The target is a polymer-forming cytoskeletal protein from Hydrogenophaga.

Target sequence: MAFFKLFNKQRRPEVFDLITRPDEVLQSGMVFDGGTIFASGALQIDSSMRNVSVVGKATHPICISALGRLLECSISGGDVLVEGDFAGEIEATGDVEITNTAQVRGLIKYGGELHIGLLVDRSALKLQRMTKAAEVVELPQPAADLAETTPTGSREEAV

Starting nanobody, numbered sequentially along the chain: QVQLQESGGGLVQAGGSLRLSCAASGSISSFYRMGWYRQAPGKQRELVAHSYSSGGTLYADSVKGRFTISRDNAKNTVYLQMNSLKPEDTAVYYCNARSSRSPSLGDDYWGQGTQVTVSS

Here is the predicted structure of the unmutated complex.
């Protein structure tokens, strides 16, 4: 089996073993308190964090490994994998997976698919699919101001 | 070893339409997720649309209602129908495919990109 080819985010024409998964690792034992981390590539978090914002890119995942412990943190990015402890808010434009090893609480916003392991305690989770809130553009009407402009109140040809 | 080949890019007038295609070839015959990203000059690459093996779809706010992603699993091909094109849709469009569900363990593959230019 081609080890690590499963993590290659870019197609390579030759047989070339790219061992770049993840692109960056925040090691276990590191502790972050406050601040913002900007990830330019695939980021694995094995560290402990409190009150940290982690900002990734739509094209690369952020993984909180089973070693990671994040409290009062926010994660924004493309795809997010949670294997460790997380409390706070996740805003993923793509997919979110929360594995059975995870302990999570707070708000999970996701654009694509959400997968939560069957053993995960969901009692402290709020889940929100980020549907495109297409700005419902309506032609101004005095009567429409007294009625909702949603489909129950007719928005101009929904766009 | 997976190769993604985009086609269908070009120059089009505002209000016009284009259809992009991306055919996947190689050792993987099914993908959990296929989709399109784009990168305009001086900007970061952004999500345009995903098509999931479940049949679900995801669209960026800026293209919802104008673009339609579709998929032919038998051909391992994903399509992006782009209608009502605007100058701000001008970008290099990249095909992306991911073989498995897990974001950190999935096999993400990228095409080389196809230029779409929308003139006013």
């Amino acid at each position: 089996m081609a080890f690590f080819k499963l993590f290659n985010k870019q197609r390579r024409p030759e047989v070339f073993d790219l061992i770049t998964r993840p692109d960056e690792v925040l090691q276990s034992g590191m502790v972050f308190d406050g601040g913002t981390i900007f990830a330019s590539g695939a980021l694995q978090i094995d560290s402990s964090m409190r009150n940290v914002s982690v900002v990734g890119k739509a094209t690369h995942p952020i993984c909180i490994s089973a070693l990671g412990r994040l409290l009062e943190c926010s994660i924004s990015g493309g795809d997010v994998l949670v294997e460790g402890d997380f409390a706070g808010e996740i805003e993923a434009t793509g997919d979110v997976e929360i594995t059975n090893t995870a302990q999570v609480r707070g708000l999970i916003k996701y654009g694509g698919e959400l997968h939560i392991g069957l053993l995960v305690d969901r009692s402290a989770l709020k889940l929100q699919r980020m549907t495109k809130a297409a700005e419902v553009v309506e032609l101004p009407q005095p009567a429409a101001d007294l009625a909702e402009t949603t489909p129950t109140g007719s928005r101009e040809e929904a766009v | 070893q997976v190769q993604l080949q985009e086609s269908g890019g070009g120059l089009v007038q505002a209000g016009g339409s284009l259809r992009l295609s991306c055919a996947a070839s190689g050792s993987i015959s099914s993908f959990y997720r296929m989709g399109w990203y784009r990168q305009a000059p001086g900007k970061q690459r952004e999500l345009v649309a995903h098509s999931y093996s479940s049949g679900g779809t995801l669209y960026a706010d800026s293209v919802k209602g104008r673009f339609t992603i579709s998929r032919d699993n038998a051909k391992n091909t994903v399509y992006l129908q782009m209608n009502s094109l605007k100058p701000e849709d001008t970008a290099v469009y990249y095909c992306n495919a991911r073989s498995s569900r897990s974001p950190s363990l999935g096999d993400d593959y990228w095409g080389q990109g196809t230029q779409v230019t929308v003139s006013s």

All the structures and binding outcomes described here were predicted by computation, and none was measured.

The first step changed the binder's Pro103 to Arg, in CDR3, and predicted affinity was much lower. The proline had rested against target Asp79, so an arginine might have seemed a natural partner, but the variant could not be placed reliably on the target. Proline restricts the backbone, and the loop may have needed that restraint more than another positive charge. The starting design remained the parent.

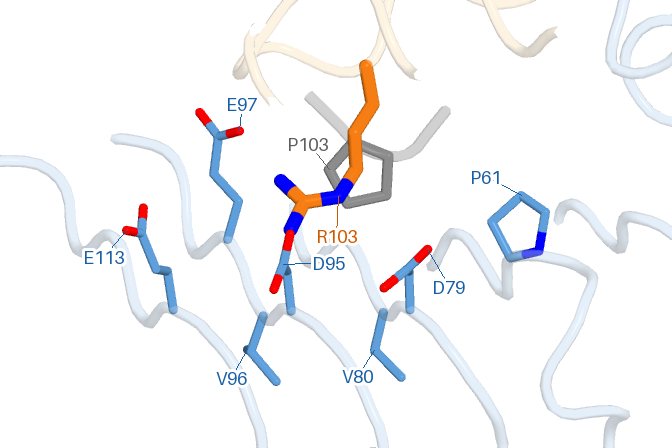
Pro103 to Arg overlaid on the parent's pose, with the old side chain in gray, the new one in orange and target residues, including Asp79, Asp95 and Glu97, in blue. Throughout, dashed lines are the polar contacts of just the one model drawn; the text follows the consensus of the predictions, so the two can differ.

Changing Gly106 to Asp, also in CDR3, was expected to enhance affinity. Neither residue made a steady contact with the target. The pose shifted, and binder Tyr32 stopped packing against target Glu113 while keeping its hydrogen bond to it. The contacts do not explain the gain, although replacing a flexible glycine may have favored a useful loop shape. This variant became the parent.

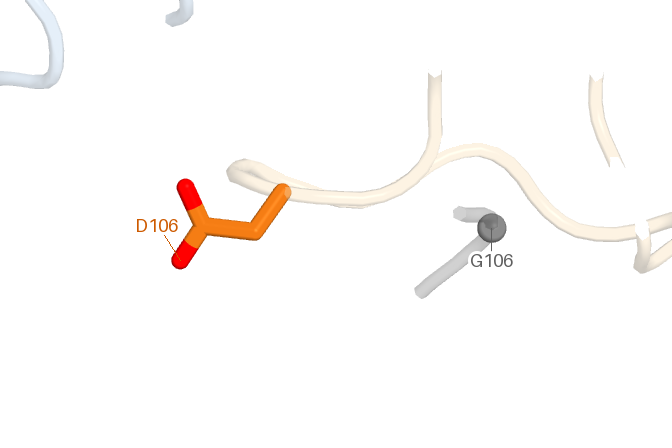
Gly106 to Asp, with the old binder overlaid on the new pose and no target residue near enough to draw.

With Leu105 to Tyr in CDR3, computed binding went down. The leucine had lain against target Ala42 and Leu43. In a shifted pose, the tyrosine kept Ala42, left Leu43 and reached Arg21, Pro22 and Pro61. Binder Tyr32 regained its packing against target Glu113, while binder Pro103 lost contact with target Leu81. The larger ring touched more of the target but perhaps seated the loop less well, and Leu105 stayed.

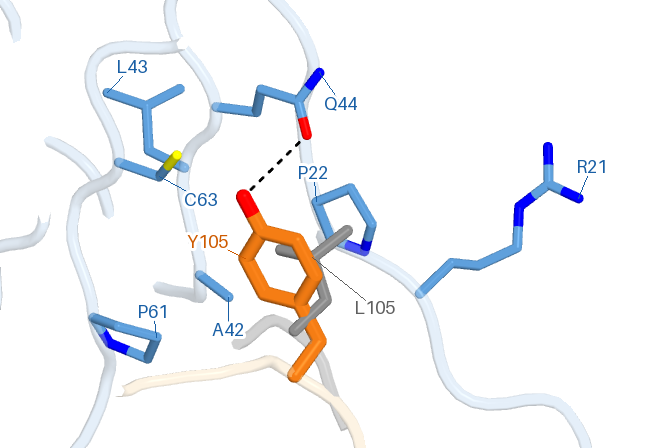
Leu105 to Tyr in the new pose, among target residues including Arg21, Pro22, Ala42, Leu43 and Pro61.

In CDR1, Arg33 to Asn was expected to reduce affinity sharply. The arginine had formed salt bridges with target Asp79 and Asp95, both on strands, and without it no dependable pose emerged. Asparagine can donate hydrogen bonds, but it is neutral and much shorter, so it probably could not engage these carboxylates in the same way.

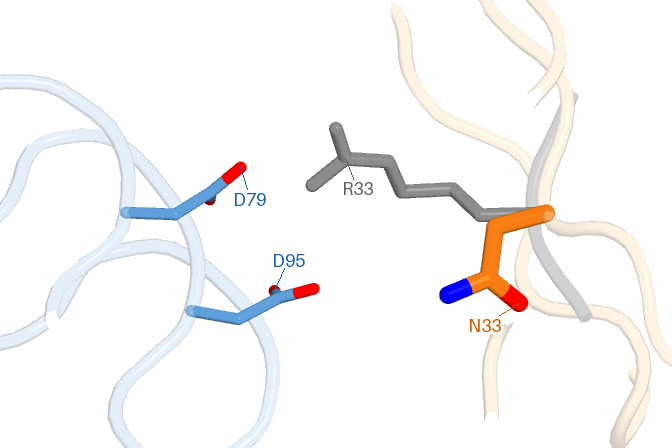
Arg33 to Asn overlaid on the parent's pose, beside target Asp79 and Asp95.

Predicted affinity was also far lower after changing Ser102 to Phe in CDR3. The serine had made a hydrogen bond to target Glu97, whereas the variant had no clear placement. Phenylalanine has no hydroxyl to offer the glutamate, and its ring may have been too bulky for this part of the loop.

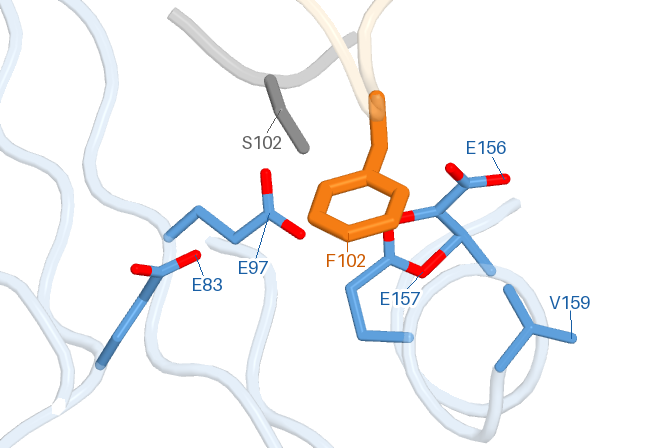
Ser102 to Phe overlaid on the parent's pose, with target Glu83, Glu97, Glu156, Glu157 and Val159.

At the same position, Ser102 to Glu sent computed binding steeply down. The hydrogen bond to target Glu97 was lost and the binder took a different pose, in which Glu102 made a backbone hydrogen bond to target Gln103 and a salt bridge with target Arg105. Repulsion from Glu97 may have driven the move, and the new contacts did not compensate. Both replacements suggested that a small hydrogen bond donor suited this position.

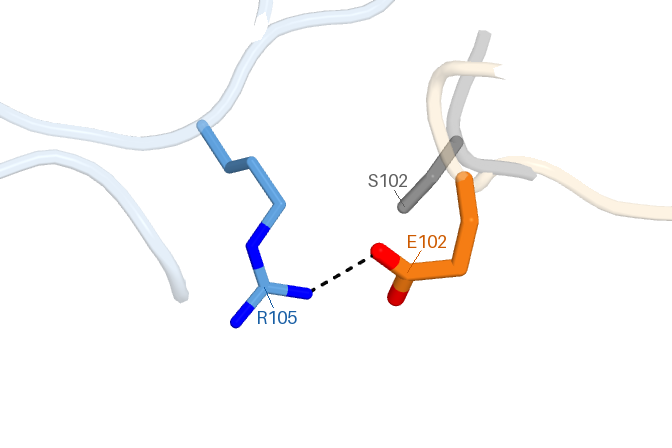
Ser102 to Glu beside target Arg105, with the old binder overlaid on the new pose.

The next step, Asp108 to Lys in CDR3, was expected to hurt badly. In the starting design this aspartate had sat near the like charge of target Asp79, which made a reversal look attractive. In the parent, however, it had no steady target contact, and the lysine variant found no reliable pose. Direct contacts do not account for this result. The aspartate may have helped to organize its own arginine-bearing loop.

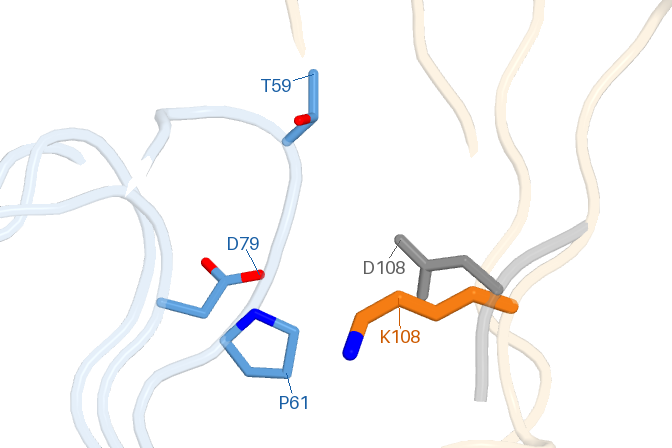
Asp108 to Lys overlaid on the parent's pose, near target Thr59, Pro61 and Asp79.

Changing Arg101 to Ser in CDR3 left predicted affinity much lower. The arginine had formed a salt bridge with target Glu97 and leaned against target His115. With serine, the binder's position became uncertain, presumably because so short a side chain supplied neither the charge nor the packing surface.

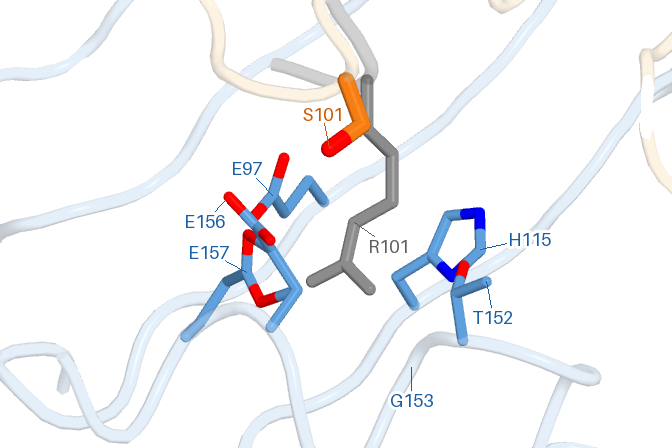
Arg101 to Ser overlaid on the parent's pose, with target residues including Glu97 and His115.

Arg98 to Lys, also in CDR3, was expected to reduce affinity greatly. Like binder Arg33, Arg98 had paired with target Asp79 and Asp95. Lysine preserved the positive charge, yet no convincing complex was predicted. The likely difference was geometry, since arginine's flat guanidinium group reaches farther and spreads its hydrogen bond donors more widely than lysine's amine.

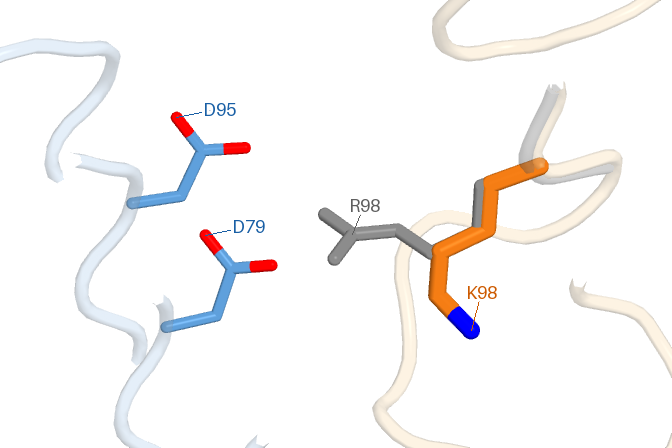
Arg98 to Lys overlaid on the parent's pose, next to target Asp79 and Asp95.

Computed binding went far down with Arg101 to Met. Methionine is long enough that it might have preserved the arginine's packing against target His115, but it cannot form the salt bridge with target Glu97. The variant had no well-defined pose, which suggested that length alone was insufficient here.

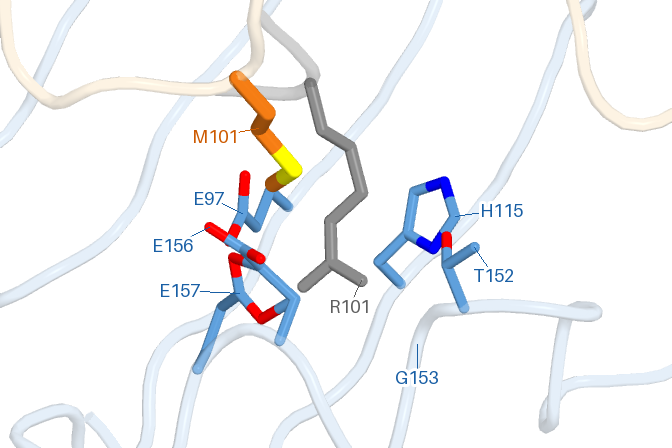
Arg101 to Met overlaid on the parent's pose, with target Glu97, His115, Thr152, Gly153, Glu156 and Glu157.

In CDR2, Tyr59 to Glu was expected to hurt severely. The tyrosine had made no consistent contact with the target, so the contacts do not explain why the variant lacked a reliable pose. The ring may have supported the nanobody's own structure, or the added negative charge may have been unfavorable near an acidic target.

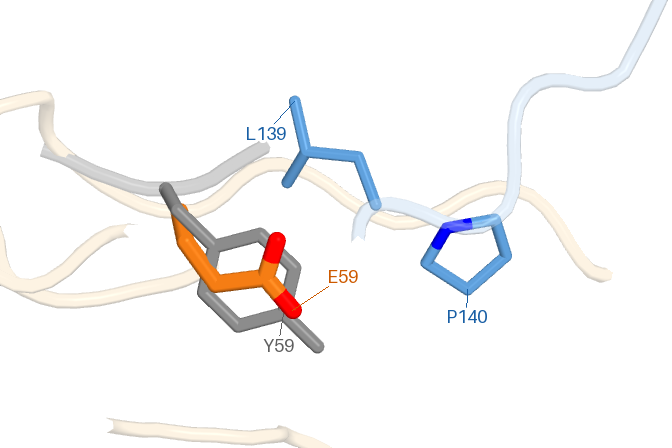
Tyr59 to Glu overlaid on the parent's pose, with target Leu139 and Pro140.

Another CDR2 change, Ser54 to Asn, gave much lower predicted affinity. The serine had been hydrogen bonded to target Glu113, and the variant could not be positioned with any certainty. Asparagine is polar too, but its larger amide puts the donor farther from the backbone, which may have spoiled a close fit.

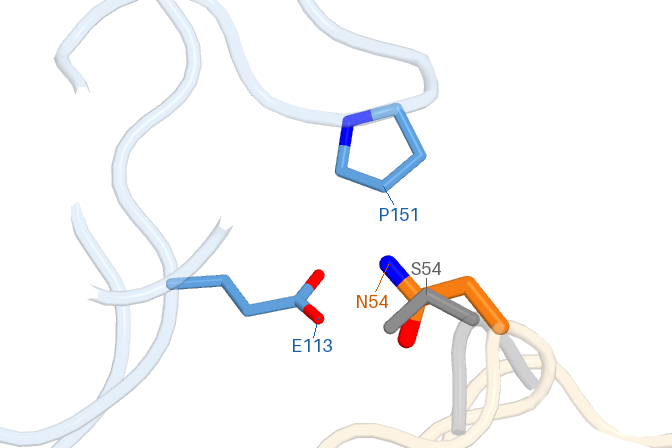
Ser54 to Asn overlaid on the parent's pose, near target Glu113 and Pro151.

Back in CDR1, Arg33 to Asp drove computed binding sharply down. It replaced the salt bridges to target Asp79 and Asp95 with a charge likely to repel them, and no trustworthy pose remained. Since neutral asparagine had also fared very poorly, losing the arginine was probably damaging enough even without repulsion.

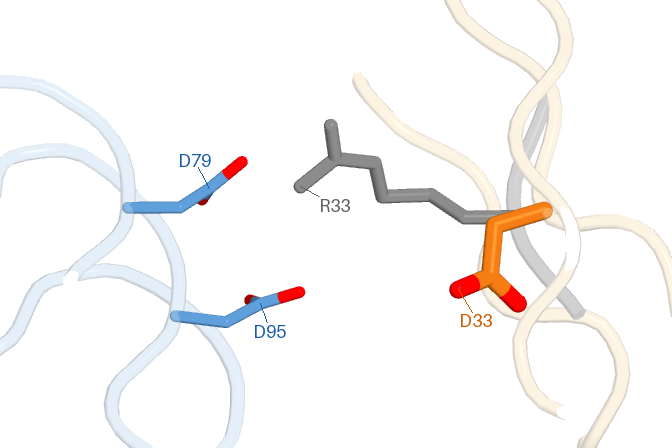
Arg33 to Asp overlaid on the parent's pose, with target Asp79 and Asp95.

Its neighbor was changed next, Tyr32 to Asn, and this was expected to reduce affinity by a wide margin. The tyrosine had made hydrogen bonds to target Glu113 and His115. The variant had no settled placement, plausibly because asparagine could not carry a polar group as far out as the ring had held its hydroxyl.

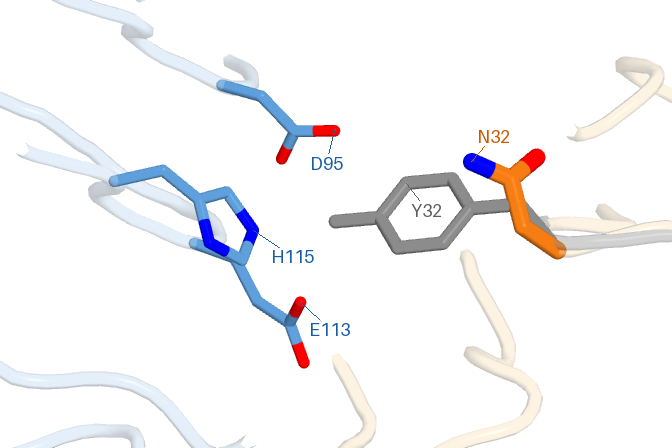
Tyr32 to Asn overlaid on the parent's pose, beside target Asp95, Glu113 and His115.

With Tyr32 to Asp, predicted affinity was again far lower. No reliable pose replaced the one in which the tyrosine had bonded to target Glu113 and His115. Aspartate brought a negative charge toward an acidic surface, but the shortcoming it shared with asparagine was probably the missing ring and its reach.

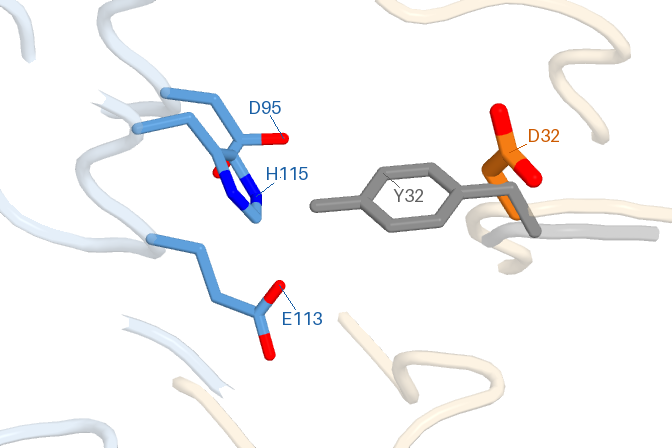
Tyr32 to Asp overlaid on the parent's pose, with target Asp95, Glu113 and His115.

Ser104 to Phe in CDR3 was expected to hurt a great deal. The serine had only grazed target Pro61 and Cys63. A hydrophobic ring might have built on that light contact, but the binding arrangement became uncertain instead. There may have been too little room for it without rearranging the loop.

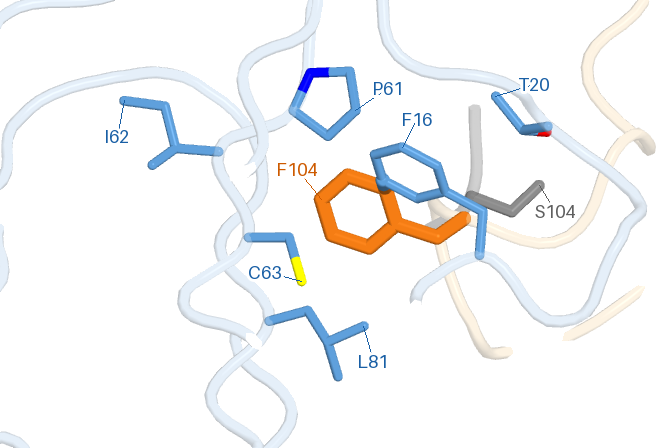
Ser104 to Phe, with target Phe16, Thr20, Pro61, Ile62, Cys63 and Leu81.

Computed binding went up with Leu58 to Asn in CDR2. The leucine had packed against target Gly111 and Gly112, and the asparagine kept that packing while adding a hydrogen bond to the backbone of target Thr93. As the pose shifted, binder Leu47 came against target Thr93, binder Tyr52 picked up packing against target Gly112, and binder Thr57 made a backbone hydrogen bond to target Arg129. An amide probably suited these target loops because it could satisfy exposed backbone that the similarly sized leucine could only cover. This variant became the parent, with Asp106 retained.

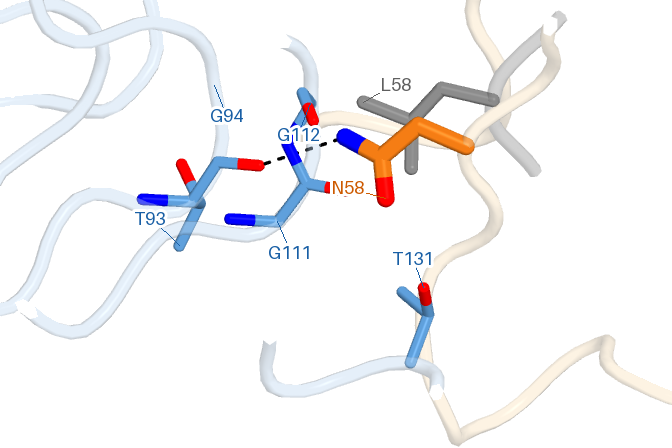
Leu58 to Asn, with target Thr93, Gly94, Gly111, Gly112 and Thr131.

On that parent, Arg101 to Ala made predicted affinity much lower. Cutting the side chain back to a methyl group removed the means of pairing with target Glu97 and packing against target His115, and the binder had no dependable pose. Serine, methionine and alanine had now all done very poorly here, pointing to the charged end of the arginine as the likely requirement.

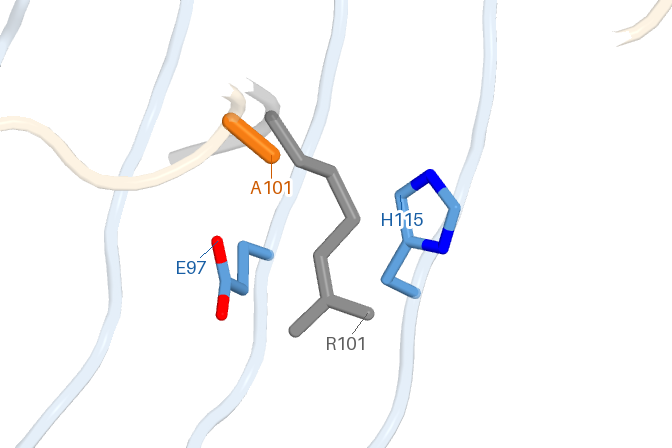
Arg101 to Ala overlaid on the parent's pose, beside target Glu97 and His115.

The best design overall carried Gly106 to Asp and Leu58 to Asn. Its predicted affinity was much higher than that of the starting nanobody, and its interface was modelled with confidence.

Final sequence: QVQLQESGGGLVQAGGSLRLSCAASGSISSFYRMGWYRQAPGKQRELVAHSYSSGGTNYADSVKGRFTISRDNAKNTVYLQMNSLKPEDTAVYYCNARSSRSPSLDDDYWGQGTQVTVSS

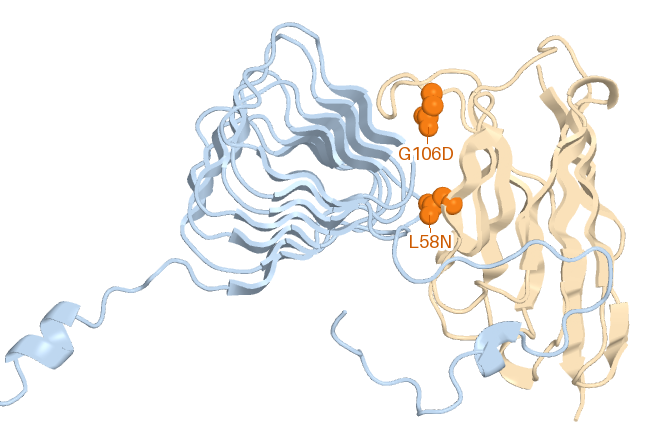
The whole final complex, with the target in pale blue, the binder in pale orange and the changed side chains, Asn58 and Asp106, as orange spheres.

Taken together, the predictions favored a binder that met the target's acidic strands with arginines and well-placed hydrogen bond donors. Binder Arg33 and Arg98 paired with target Asp79 and Asp95, and binder Arg101 with target Glu97. Even lysine was a poor substitute at position 98. Around them, the preferred side chains were a long-reaching tyrosine at position 32, for target Glu113 and His115, and small serines at positions 54 and 102, for target Glu113 and Glu97 respectively. Binder Tyr52 bonded to target Asp95, and framework Tyr37, Arg45 and Trp110 packed against target Thr59, although none of these was varied.

The predicted gains came from outside that charged core, with an asparagine at binder position 58 to meet the target's loop backbone and an aspartate at position 106 that presumably acted indirectly. The predictions argued against removing the arginines, shortening Tyr32, enlarging Ser54, or putting bulkier residues into CDR3 from Ser102 through Leu105, including at Pro103. They also favored keeping binder Tyr59 and Asp108, where the charged replacements tried were very costly even though neither residue had a steady target contact in the parent.